The target was a bacterial TRCF domain-containing protein: VQRDKSECLINLRVDAYIPETYIADGPGRIEAYKRIAAIQTPEDAADVLDELIDRYGDPPPSVSDLVNVSLARVQA

The starting nanobody, numbered sequentially along its chain, was: QVKLQESGGGLVQPGESLTLSCAVSVRLFPATTVGWYRQAPGKQREMVASIDYGGSTEYLDSVKGRFTVSRDNTKNTVKLQMNSLKPEDTAIYYCNAEIIRRRERYNYWGQGTQVTVSS

Predicted starting complex, target first:
Amino acid sequence: VQRDKSECLINLRVDAYIPETYIADGPGRIEAYKRIAAIQTPEDAADVLDELIDRYGDPPPSVSDLVNVSLARVQA
Amino acid sequence: QVKLQESGGGLVQPGESLTLSCAVSVRLFPATTVGWYRQAPGKQREMVASIDYGGSTEYLDSVKGRFTVSRDNTKNTVKLQMNSLKPEDTAIYYCNAEIIRRRERYNYWGQGTQVTVSS
Repeated sequence: VQRDKSECLINLRVDAYIPETYIADGPGRIEAYKRIAAIQTPEDAADVLDELIDRYGDPPPSVSDLVNVSLARVQA
Repeated sequence: QVKLQESGGGLVQPGESLTLSCAVSVRLFPATTVGWYRQAPGKQREMVASIDYGGSTEYLDSVKGRFTVSRDNTKNTVKLQMNSLKPEDTAIYYCNAEIIRRRERYNYWGQGTQVTVSS
């Protein structure tokens, strides 16, 4: 039975991204994308969100959507 | 902000069924475990059924086989199917969501819904 996590991500997400207004630093955005992609559990998602808040402040909806999409991919 | 809203309670006769529903509204941090608890007058609140994000369930022994908890993460709802109800099941039923932040666990509660099984 197919639950294609890659297909889910593609279908969801022109609005799930890290804007330069949240993380201006290119290397910083890349690192954040890597950390979000590595999420495996709700605990991981919480850790990533806590770190983002500590470093950059409350994330905009596009970032929280990206975290939720990554978590849904793994848990589906 | 986390909000929990229970629905589906009511008055029924022994042997009948009810379905309770909990709408879990979370903004940022996902709920790890959602549970149903009940409290009868003069008694302590007790866990009835729980379900984690991955779908693993746990039940109070006295309700096993009669109650089923299920979870829809896309709709952020958790349901408790209650079959073969007995007067002993009469209580206020509460939904609880566990959220992790900064590696600590926080529990949020709904207002409760009354279930009454007539004697």

Every structure and effect on binding described here came from prediction and is at best a plausible estimate, not a measurement.

## Variant 1: Y53E

With Y53E in the binder's CDR2, the modelled interface deteriorated. An aromatic ring gave way to a negative charge, but neither this variant nor the starting design had a reliable placement on the target, so contacts could not explain the difference. The starting design remained the baseline.

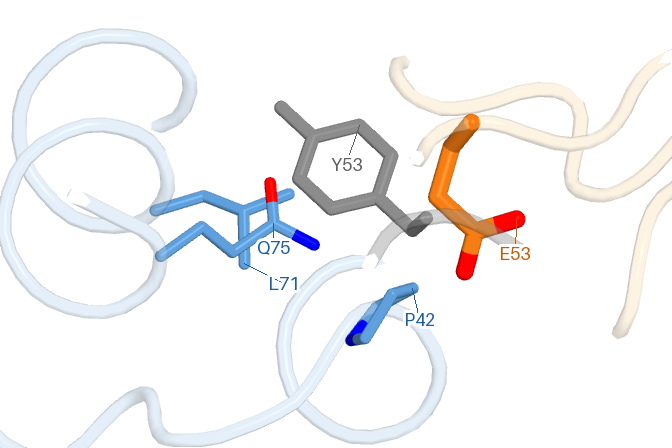
Y53E near target P42, L71 and Q75, with the old side chain gray, the new one orange and target residues blue. Dashes in these pictures mark polar contacts in a single prediction; some don't hold up in repeat predictions, and the text doesn't count them.

## Variant 2: R105I

R105I in CDR3 left the score essentially unchanged. The binder's position stayed uncertain with either a charged or a hydrophobic side chain here, and the edit was not kept.

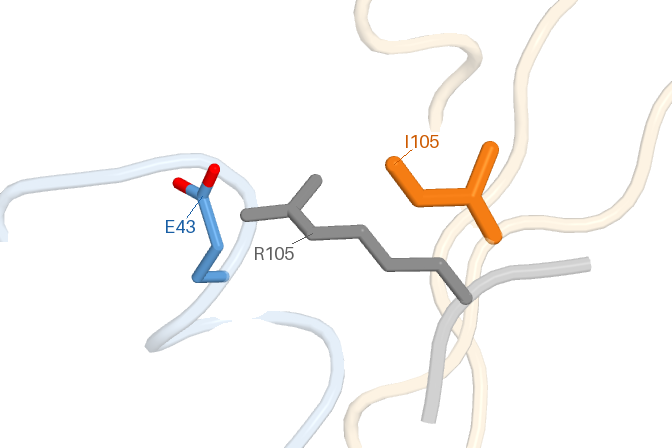
R105I beside target E43.

## Variant 3: L28I, F29Y, P30G

The CDR1 edits L28I, F29Y and P30G were together inferior by the score. They moved a branch point, added a hydroxyl and loosened the backbone, but without a dependable pose no single cause emerged. The baseline stood.

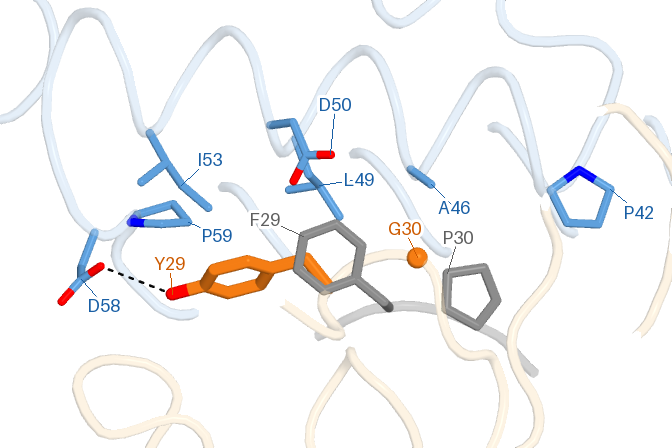
F29Y and P30G near target residues including A46, L49, D50 and I53.

## Variant 4: F29M

F29M also made the modelled interface worse and was discarded. A flexible chain replaced the rigid CDR1 ring, and the docking remained too uncertain to interpret.

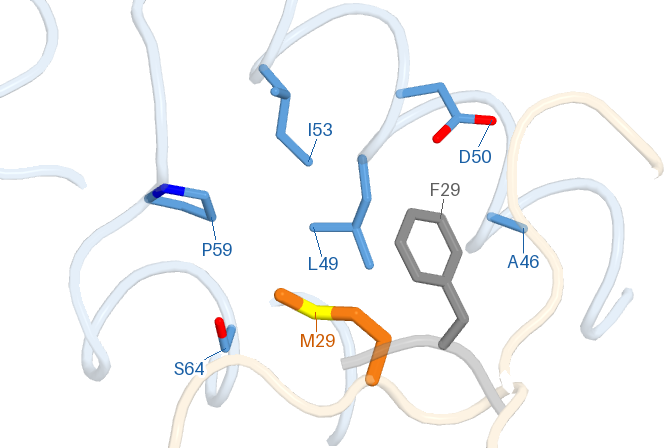
F29M near target residues including L49, I53, P59 and S64.

## Variant 5: F29L

F29L proved inferior to the baseline as well. Again no contacts could be trusted, although the two single edits suggested that hydrophobicity alone did not replace the phenylalanine.

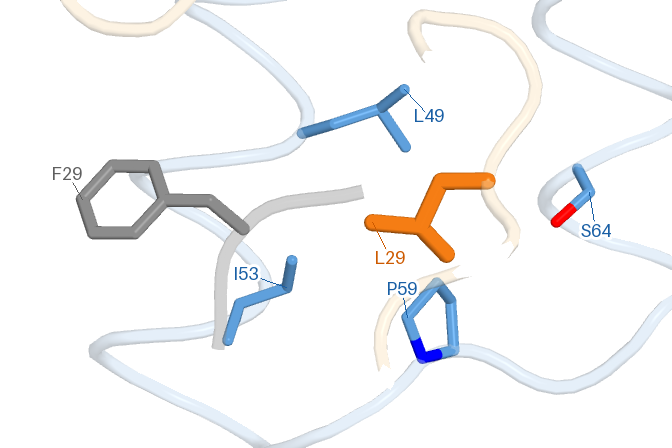
F29L near target L49, I53, P59 and S64, with the old binder laid onto the new pose.

## Variant 6: R27L, T33D, G54D

When R27L and T33D in CDR1 were combined with G54D in CDR2, the modelled interface improved, and all three entered the baseline. A credible pose appeared for the first time. Binder L27 rested against target L49 and S64, and its backbone hydrogen-bonded to target N68. Neither new aspartate touched the target consistently. Leucine plausibly suited the nonpolar L49 better than arginine had, but its contribution was not isolated.

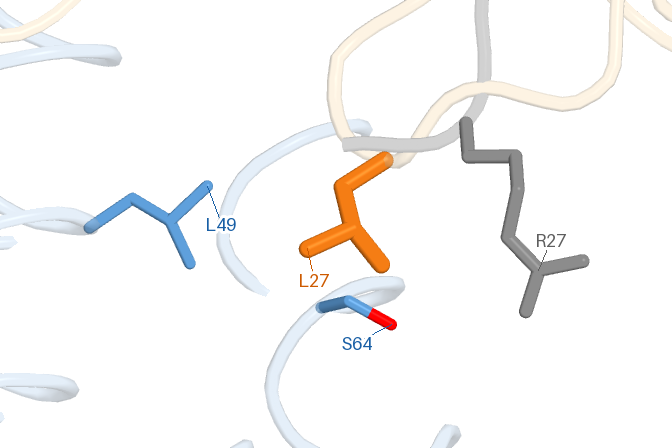
R27L beside target L49 and S64.

## Variant 7: L27F, P30V, Y53D

L27F, P30V and Y53D caused a large deterioration and were dropped. All three positions had been in contact: binder L27 as just described, P30 with target N68, and Y53 with target P42 and Q75. The pose now became unreliable. Extra bulk at 27, an altered backbone at 30 or the lost ring at 53 could each have been responsible.

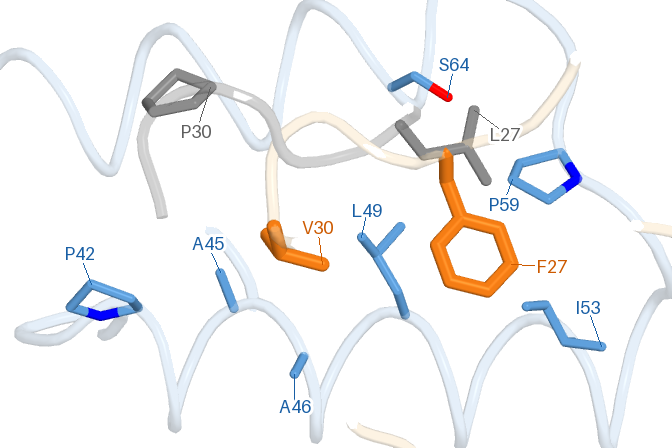
L27F and P30V near target residues including A45, A46, L49 and S64.

## Variant 8: L27S, R101M, R102Y

The combination of L27S, R101M and R102Y was far inferior by the score, leaving the baseline in place. In CDR3, R101 had formed a salt bridge with target D50, while R102 had made a backbone hydrogen bond to D50 and a salt bridge with target D54. The variant no longer docked convincingly. It removed two charges facing an acidic surface as well as the leucine against target L49, so the causes could not be separated.

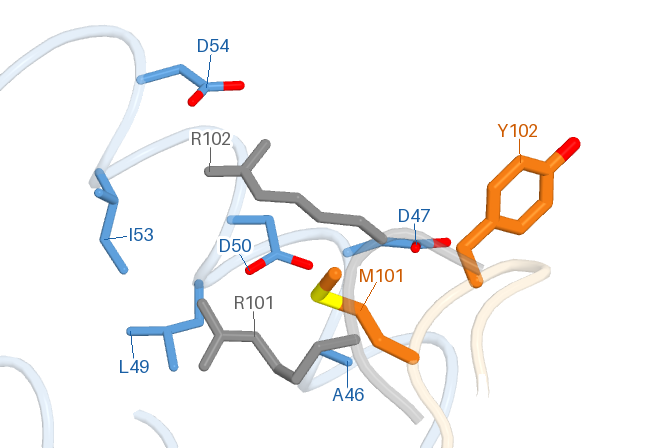
R101M and R102Y near target residues including D47, D50 and D54, with the variant laid onto the earlier design's pose.

## Variant 9: L27R, D54K, R101P

With binder edits L27R, D54K and R101P, the modelled interface deteriorated sharply, and none was retained. No trustworthy pose remained. Arginine returned to the position facing target L49, and proline both constrained CDR3 and removed the charge that had paired with target D50. Binder D54 had no consistent contact to lose, though its charge reversal could also have mattered.

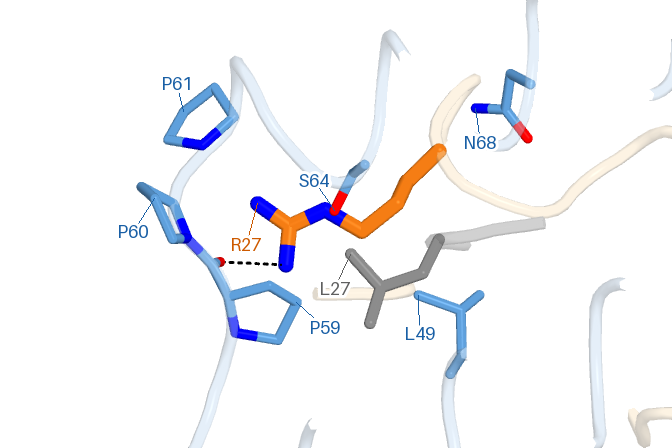
L27R near target residues including L49, S64 and N68.

## Variant 10: R103L

R103L alone was much inferior to the baseline and was rejected. This CDR3 arginine had formed a salt bridge with target D47, which leucine could not do, and the whole placement became uncertain. The charge pair therefore seemed to help anchor the binder.

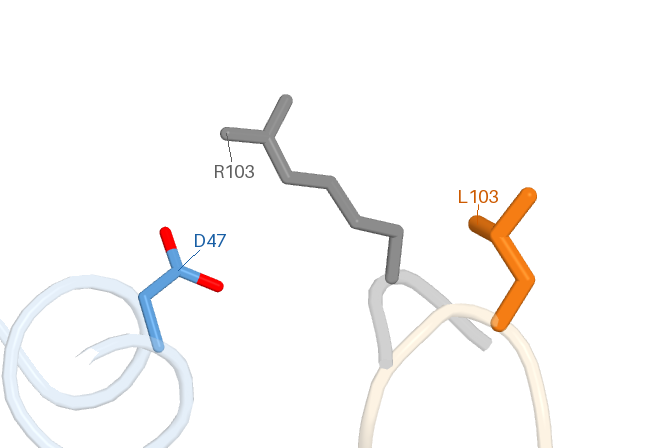
R103L beside target D47.

## Variant 11: I100Y

I100Y in CDR3 improved the modelled interface and became part of the baseline. Isoleucine had touched only target E43. Tyrosine kept that contact, reached A46 and hydrogen-bonded to D47, probably because it offered a broader surface and a polar tip. Binder R105, whose replacement had made little difference before a pose was established, also gained a salt bridge with target E43.

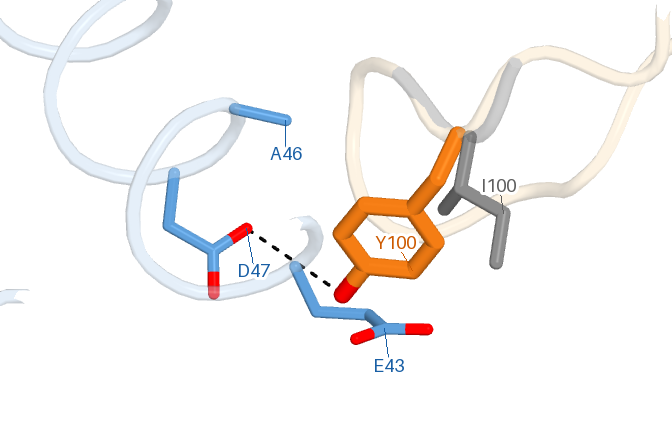
I100Y with target E43, A46 and D47.

## Variant 12: P30A

P30A in CDR1 was far superior by the score and was carried forward. Proline had simply leaned on target N68. Alanine retained that contact, added one with target L71 and formed a backbone hydrogen bond to N68, as did the neighboring binder residue F29. Proline lacks an amide hydrogen, so its replacement probably supplied a donor and let the loop settle against the helix.

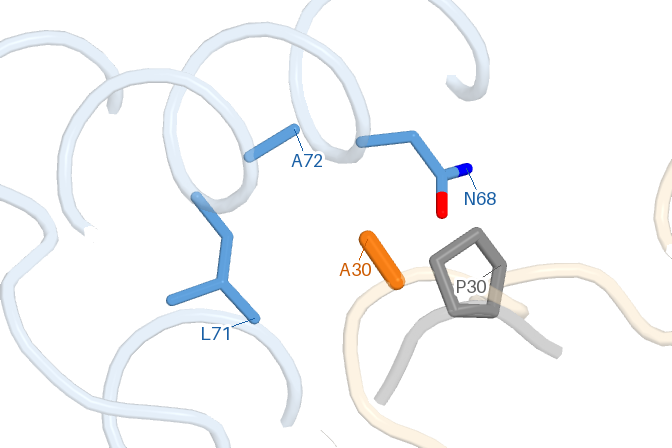
P30A with target N68, L71 and A72.

## Variant 13: F29L

Tried on the new baseline, F29L brought a steep deterioration and was again discarded. The backbone hydrogen bond from binder position 29 to target N68 dwindled to a glancing contact, and binder A30 lost its packing with target L71. Since a side-chain edit disturbed a backbone bond, the ring may have been holding CDR1 in shape, consistent with the earlier losses here.

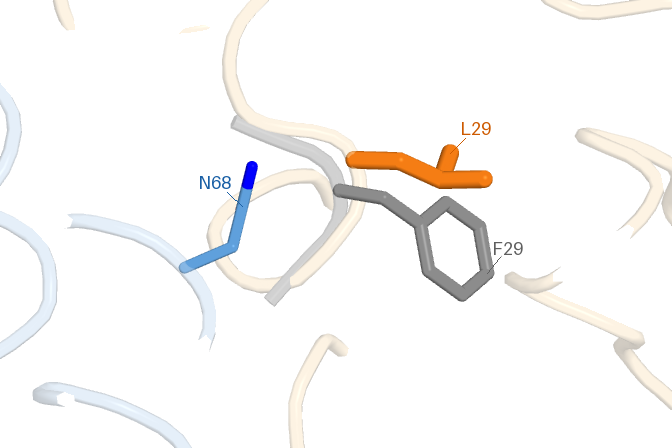
F29L beside target N68.

## Variant 14: L28Y

L28Y made the modelled interface much worse, so leucine stayed. Binder L28 had nestled among target A45, A46, L49 and V67, whereas the tyrosine variant had no reliable pose. This nonpolar patch probably could not accommodate a larger ring bearing a hydroxyl.

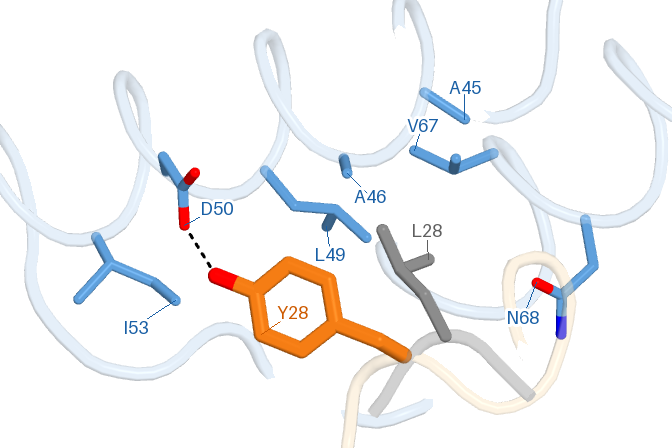
L28Y near target residues including A45, A46, L49 and V67.

## Variant 15: L27V, D54H, Y100F

Together, binder edits L27V, D54H and Y100F were markedly inferior by the score and were not adopted. Valine preserved the contact with target L49 and the backbone bond to N68, while histidine only grazed target Q75, as aspartate had. F100 still met target E43 but no longer A46. The baseline tyrosine had already ceased to show its bond to target D47, and these modest contact changes did not explain so large a loss.

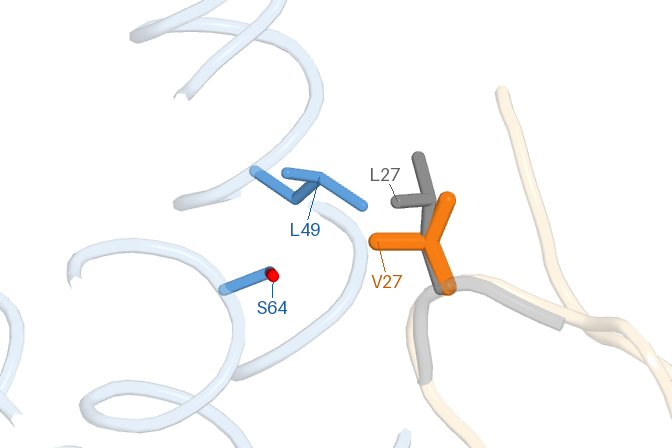
L27V beside target L49 and S64.

## Variant 16: L28V

With L28V, the modelled interface deteriorated greatly, and the baseline was kept. Valine still touched target L49 and V67, but gave up A45 and A46 while meeting N68. Binder L27 also lost its packing with L49 and its backbone bond to N68. The shorter side chain apparently underfilled the patch and shifted the loop, suggesting that leucine's size mattered.

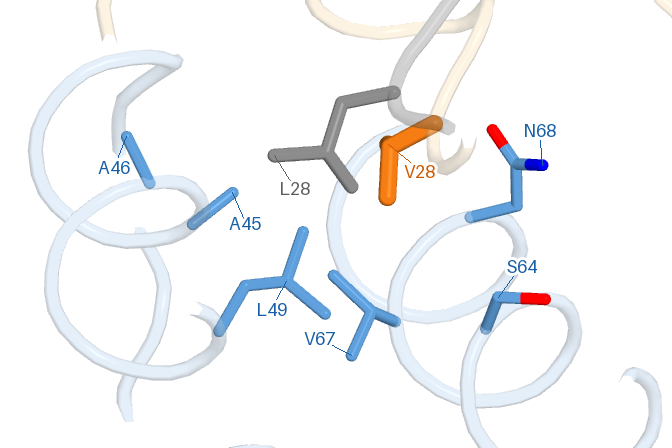
L28V near target residues including A45, A46, L49, V67 and N68.

## Variant 17: F29P

F29P was far inferior to the baseline. Binder F29 had hydrogen-bonded through its backbone to target N68, and with proline the pose became unreliable. Removing both the amide hydrogen and the ring probably disrupted the arrangement of CDR1.

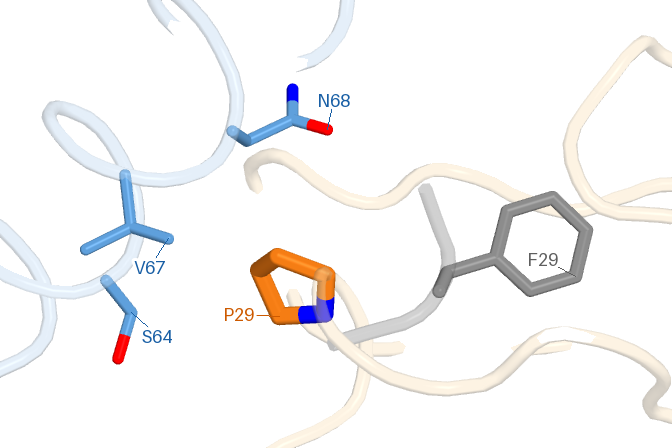
F29P near target S64, V67 and N68.

## The design and its target

The best design was variant 12, carrying R27L, P30A, T33D, G54D and I100Y. Its predicted interface was confident and far superior to the starting one.

Its sequence was: QVKLQESGGGLVQPGESLTLSCAVSVLLFAATDVGWYRQAPGKQREMVASIDYDGSTEYLDSVKGRFTVSRDNTKNTVKLQMNSLKPEDTAIYYCNAEIYRRRERYNYWGQGTQVTVSS

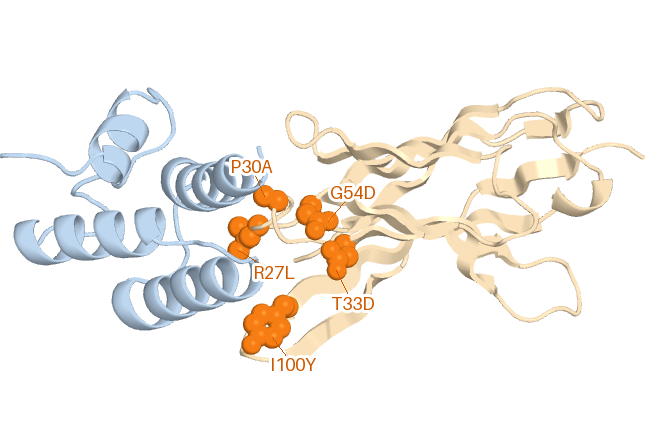
The final complex, with the target pale blue, the binder pale orange and side chains that differ from the start as orange spheres.

The predictions favored a closely fitted CDR1 against the target's helices. Binder position 28 needed a medium-sized aliphatic side chain, leucine, for target A45, A46, L49 and V67, with both tyrosine and valine faring badly. L27 also met target L49, although it was never varied alone. The backbones of binder residues 27, 29 and 30 hydrogen-bonded to target N68, an arrangement that did best with phenylalanine at 29, alanine at 30 and proline at neither. Binder A31 and Y53 covered target P42, with Y53 also reaching Q75.

In CDR3, the predictions favored tyrosine at 100 against target E43 and A46, followed by positive charges for the target's acidic residues: R101 for D50, R102 for D50 and D54, R103 for D47 and R105 for E43. Of these arginines, R103 had the clearest individual support. The changes to avoid were resizing L28, replacing F29 and stripping the positive charges from binder positions 101 to 103.